The binder covers a surface made of a helix and the neighbouring pair of strands in the target, an ArsR-type helix-turn-helix domain protein from Chloroflexota. The binder itself is a helical minibinder of 94 residues. All structures and effects described here come from computation, not from experiment.

Target sequence: MATRPRGSETRGSAEATDLCQVRAVHPEQVEAVRYSLLPLESAMRTAALFAVLNDPTRLQVLFALLHAPAGELCVCDLAAGLGRDDTTISHQLRVLRTQGIVSMRKVGRVVYYRLVDDHVRQLLELGLAHASEPAGGSPGTFSKVEVSA

Starting binder: SAFKKYLDENVEKILDIVFMYAAQAFAASDDFEVSESDIEDAKAFVKEQLIKEGFSPSEVSAEDIDAFFEKHRPEVDALFEEVGRELAENEASQ

On the target, the helical part of the site presents D86, T87, S90, H91, R94 and R97. The strands contribute V102 to K106, V110, V111 and Y113, with G108 and R109 in the loop between them. The binder meets this rather basic surface with helix 2, the loop after it, helix 4 and its tail. Every mutation below is in the binder.

The first trial makes E12Q and L15R in helix 2. E12 forms a salt bridge with the target's R94, which L15 only grazes. Once the pair is introduced, the design is predicted to be a weaker binder than the start. Q12 hardly reaches R94, and R15 places a positive charge beside it. The binder's L79 also loses its packing on R94 and its Q94 loses a hydrogen bond to the target's R105, although its E82 gains packing on R97. Removing an acid and adding a base near an arginine probably both cost something, but we cannot separate them, and neither is kept.

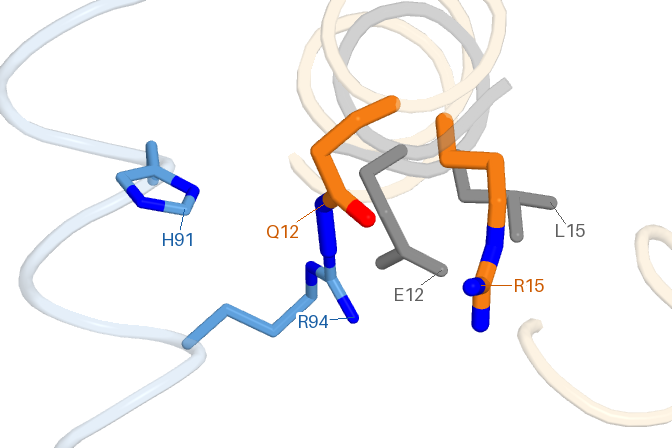
E12Q and L15R near the target's H91 and R94, with old side chains in gray, new ones in orange and target residues in blue. Only one of the repeated predictions is pictured each time, with dashes for its possible hydrogen bonds; the description keeps to bonds found in a majority of the models.

Next comes D30N, in the loop after helix 2, where the aspartate makes a salt bridge with the target's K106. This mutation has an essentially neutral influence on predicted binding. N30 hydrogen-bonds to the same lysine, so a polar partner seems to serve about as well as a charged one. The starting design stays in place.

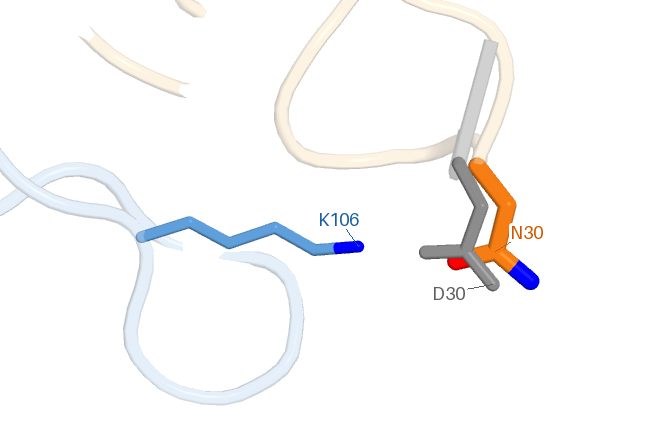
D30N with the target's K106.

The third trial is S29D, at the adjacent loop residue, which has a backbone hydrogen bond with the target's K106. The variant's modelled affinity is lower than that of the start. D29 loses the bond and is left with only a glancing contact. An acid near a lysine sounds attractive, but this contact depends on where the main chain lies, and aspartate may shift the loop. S29 stays.

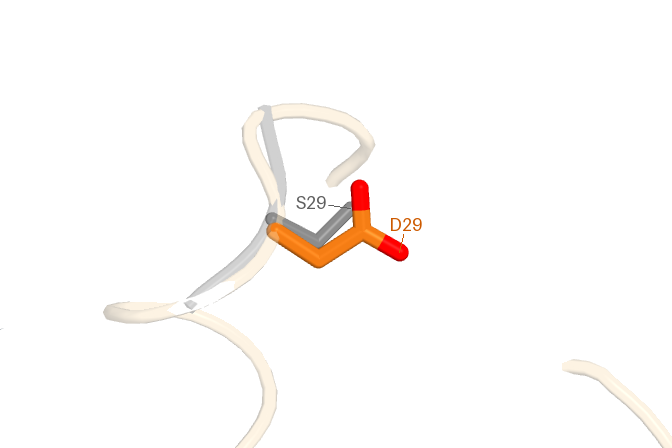
S29D, with no target residue close enough to be drawn.

N90K changes a helix 4 asparagine that hydrogen-bonds to the backbone of the target's M104 and packs against R105. The computed effect on binding is strongly unfavorable. K90 still lies against R105, but the bond to M104 is gone, as is the one from the binder's Q94 to R105; a new contact between the binder's I17 and the target's T87 does not compensate. An amide is well suited to pairing with an exposed strand edge, and losing that pairing is the likely cost, perhaps worsened by the added positive charge. The mutation is dropped.

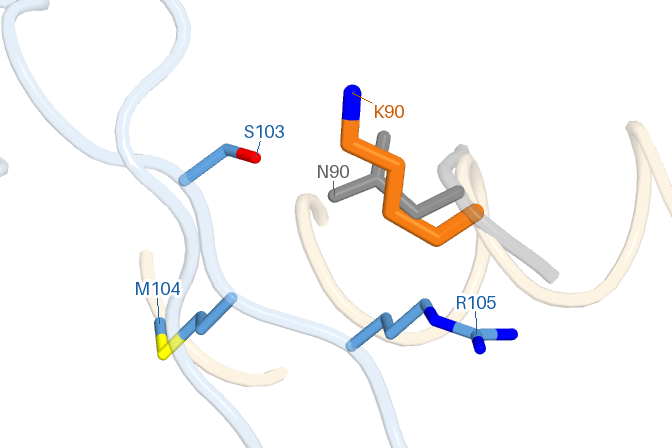
N90K beside the target's S103, M104 and R105.

The fifth trial makes E53Q in helix 3, where the glutamate just brushes the target's T87. Following this mutation, the binder is predicted to hold the target more tightly. Q53 hydrogen-bonds to T87. That threonine sits next to the target's acidic D86, so a neutral amide may approach more easily than a carboxylate. This becomes the best design so far.

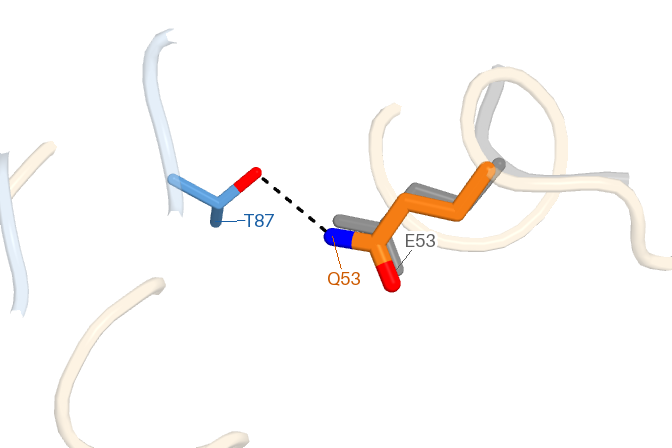
E53Q with the target's T87.

On that background, the next trial combines F19N, A28E and N90E. In helix 2, F19 packs against the target's R94, R97, M104 and Y113, and A28 has a backbone hydrogen bond with R109; N90 holds the strand edge as before. For this variant, we'd expect binding to be much weaker than for the best design so far. N19 retains only R94, and E28 scarcely meets R109. E90 stays against R105 and gains a salt bridge with the target's R114, but, like lysine, loses the M104 backbone bond. The blame cannot be apportioned, though a new ion pair seems a poor exchange for aromatic packing and backbone bonds. All three are discarded.

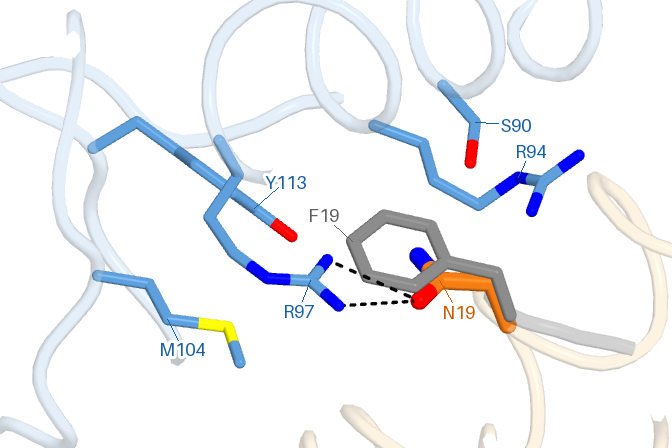
F19N among the target's S90, R94, R97, M104 and Y113.

The seventh trial is E86Q in helix 4. This glutamate packs on the target's R97 and M104, forms a salt bridge with R97 and hydrogen-bonds to the M104 backbone. With the amide in its place, the design becomes a far weaker binder in the prediction. The complex no longer has a reliable modelled arrangement, so there are no new contacts to read. Since size and shape hardly change, the carboxylate itself is probably what ties the target's helix and strand to the binder here. E86 stays.

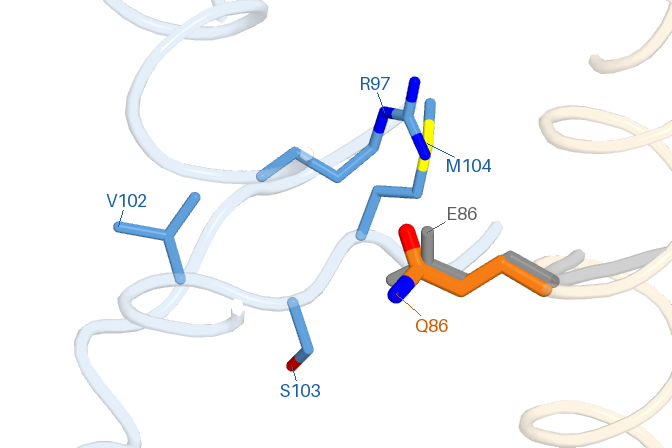
E86Q with the target's R97, V102, S103 and M104.

E86Q then appears together with L15V and L79D. The binder's L15 lightly touches the target's R94, L79 packs against it, and E86 spans R97 and M104. The combination heavily disfavors predicted binding, and again the binder cannot be placed with confidence. E86Q does that much alone, so we learn little about the two leucines. None of these is retained.

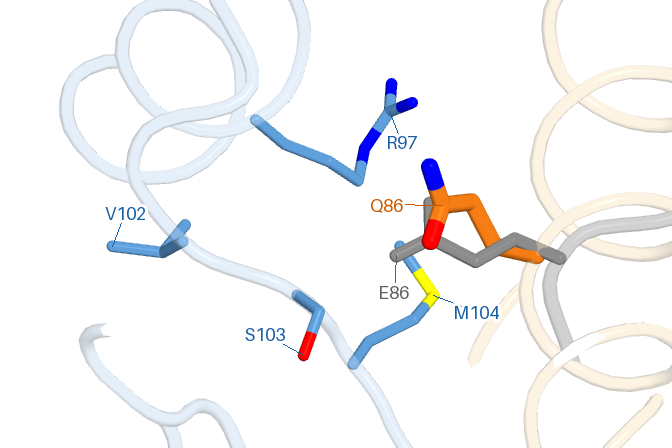
E86Q, one of this trial's mutations, near the target's R97, V102, S103 and M104.

The ninth trial shortens two acids, with E36D in helix 3 and E82D in helix 4. E36 has no consistent contact with the target, while E82 forms a salt bridge with the target's R97. The variant's computed affinity is higher than that of the best design so far. D82 keeps the salt bridge and adds a backbone hydrogen bond with R97, while D36 still makes no lasting contact. A closer fit to the arginine is the natural reading, although E82D is never tested alone. Both mutations are carried forward.

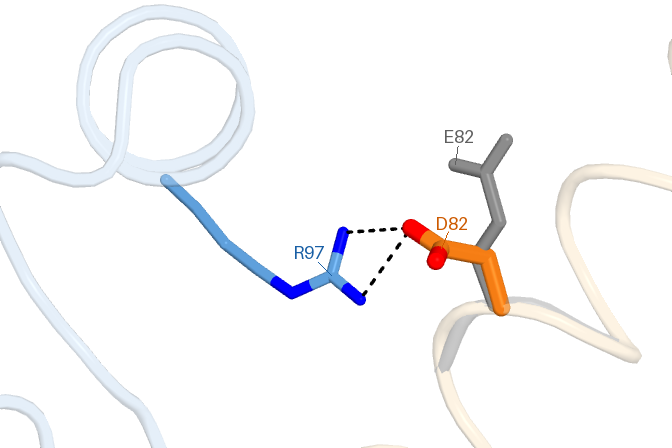
E82D with the target's R97.

Next are M20E in helix 2 and V76I in helix 4. M20 packs against the target's D86, T87 and S90, and V76 makes no regular contact. The predicted effect on binding is about neutral. E20 packs on D86 and S90 and hydrogen-bonds to T87, as the binder's Q49 now does too, while I76 remains uninvolved. However, E20 also brings its negative charge close to D86, which may cancel those gains. The pair is not adopted.

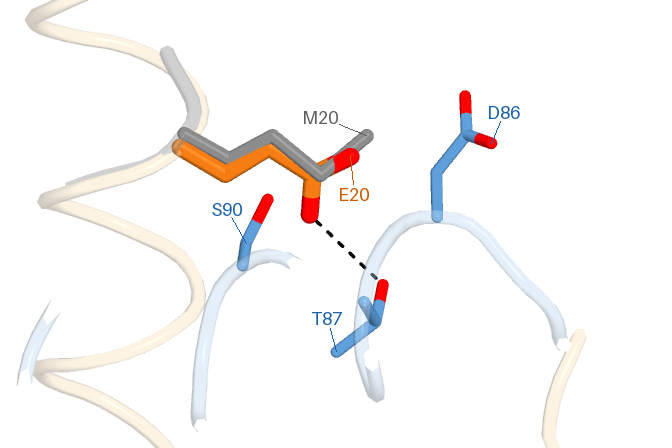
M20E with the target's D86, T87 and S90.

The eleventh trial makes M20E alone, replacing the same methionine over the target's D86, T87 and S90. Following this mutation, the binder is expected to bind about as tightly as the best design so far. E20 packs on T87 and S90, both it and the binder's Q49 hydrogen-bond to T87, and the like charge of D86 is again nearby. It looks like the same even trade, with V76I having added little. Nothing is carried forward.

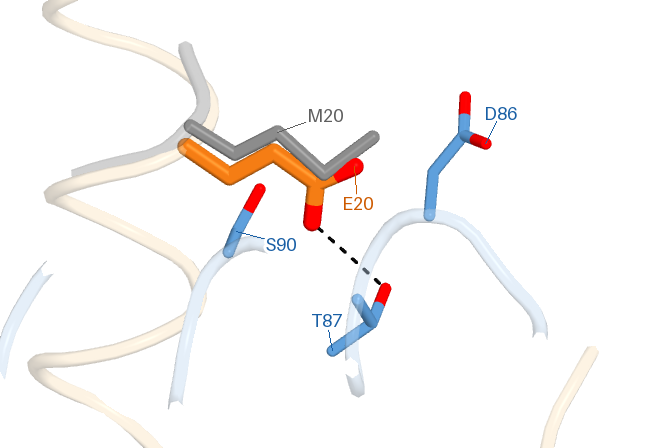
M20E on its own, near the target's D86, T87 and S90.

The following trial joins I17Y, M20E and V83I. In helix 2, I17 only skims the target's T87 and M20 covers the patch around it; in helix 4, V83 packs on M104. Here we'd expect stronger binding than for the best design so far. Y17 packs against T87, I83 keeps the M104 contact, and E20 behaves as it did alone. The binder's F26 gains a backbone hydrogen bond with K106, while F19 comes off M104. As M20E was neutral by itself, the gain plausibly comes from the larger side chains at 17 and 83, separately or in combination with it. All three are kept.

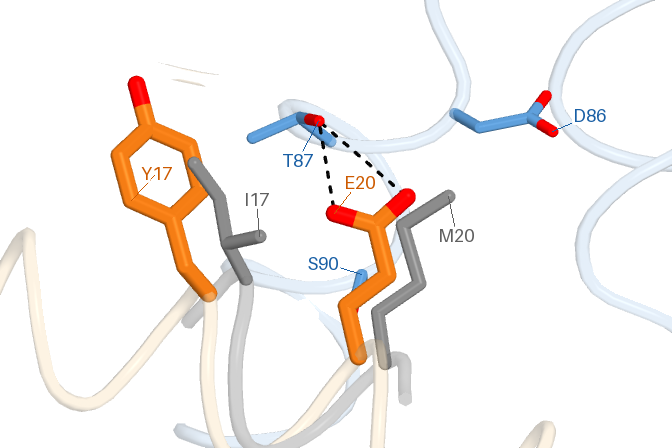
M20E and I17Y with the target's D86, T87 and S90.

The thirteenth trial makes D82Y and L87Q in helix 4. D82 holds the target's R97 through a salt bridge and a backbone hydrogen bond, and L87 packs against M104, R105 and V111. Once both are introduced, the design is modelled as a much weaker binder, with no dependable position on the target. Losing the acid beside R97 could explain this, as could putting a polar amide on a largely nonpolar patch of the strands. Both are set aside.

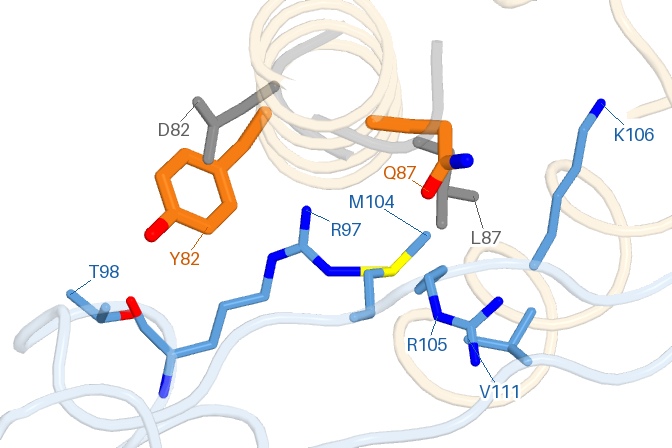
L87Q and D82Y with the target's R97, T98, M104, R105, K106 and V111.

Back in helix 2, the next trial makes D16W and Y17F. D16 packs on and hydrogen-bonds to the target's H91 and forms a salt bridge with R94, while Y17 rests on T87. These mutations sharply disfavor binding in the model. W16 preserves the interactions with H91 and F17 still packs on T87, but the salt bridge disappears. So do E12's backbone hydrogen bond with R94 and F19's packing on the target's Y113. I suspect the lost charge and added bulk at 16, though the missing tyrosine hydroxyl cannot be excluded. Neither is kept.

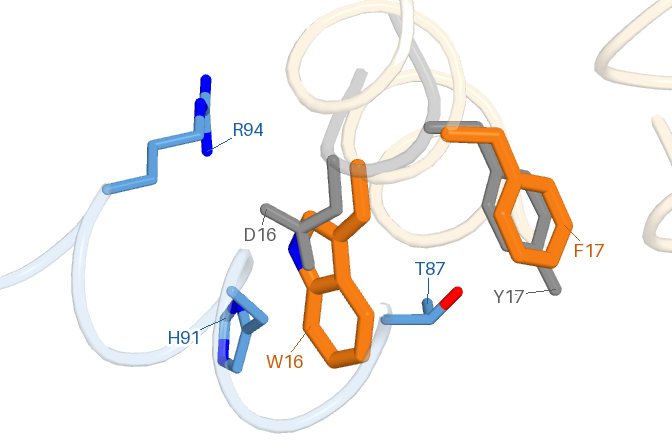
D16W and Y17F with the target's T87, H91 and R94.

The fifteenth trial makes E12T and D16A. Both acids form salt bridges with the target's R94; E12 also has a backbone hydrogen bond with it, and D16 engages H91. The variant's predicted affinity is far below that of the best design so far. T12 makes only marginal contact with R94, and A16 merely packs on H91. With no bulk added this time, the likely cause is that R94 is left without its acidic partners, in line with the earlier trials at these positions. These too are dropped.

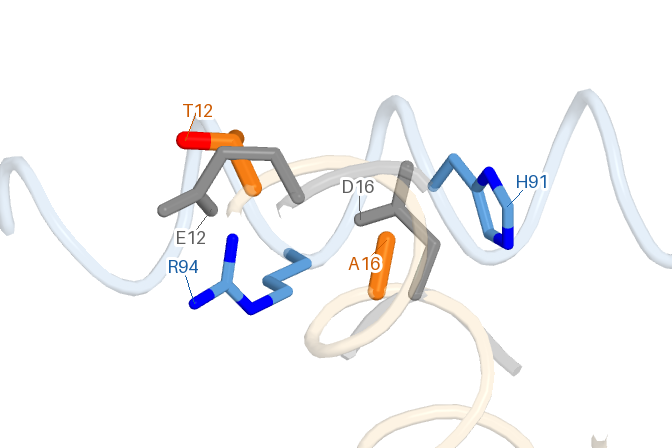
D16A and E12T with the target's H91 and R94.

The best design overall is therefore the one from the twelfth trial, carrying I17Y, M20E, E36D, E53Q, E82D and V83I. It is predicted to bind far better than the start, and its interface is modelled with confidence.

Final binder: SAFKKYLDENVEKILDYVFEYAAQAFAASDDFEVSDSDIEDAKAFVKEQLIKQGFSPSEVSAEDIDAFFEKHRPEVDALFEDIGRELAENEASQ

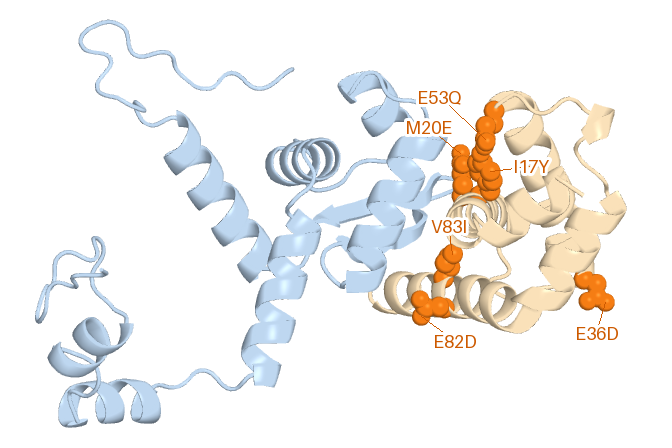
The whole final complex, with the target in pale blue, the binder in pale orange and the side chains that differ from the start as orange spheres.

For this target, the predictions favor acids facing the helical arginines: binder positions 12 and 16 for R94, and 82 and 86 for R97. The evidence is cleanest at 86, where even glutamine is not tolerated. Along the target's strands, they favor an asparagine at binder position 90 to bond with the M104 backbone, and a loop around S29 that preserves its backbone bonds to K106 and R109, while position 30 can be an acid or an amide. The favored packing, judged from combined mutations, uses an aromatic at 19 against R94, R97 and Y113, and aliphatic side chains at 83 and 87 over M104 and its neighbours.

Near the target's T87, the models prefer glutamine to glutamate at binder position 53, although its hydrogen bond is not among the final design's contacts. Tyrosine fits at 17, and either methionine or glutamate serves at 20. The predictions argue against neutralizing the acids that face the arginines, placing positive charge near R94 or R105, making the packing residues polar, or giving up a backbone hydrogen bond to introduce a charge.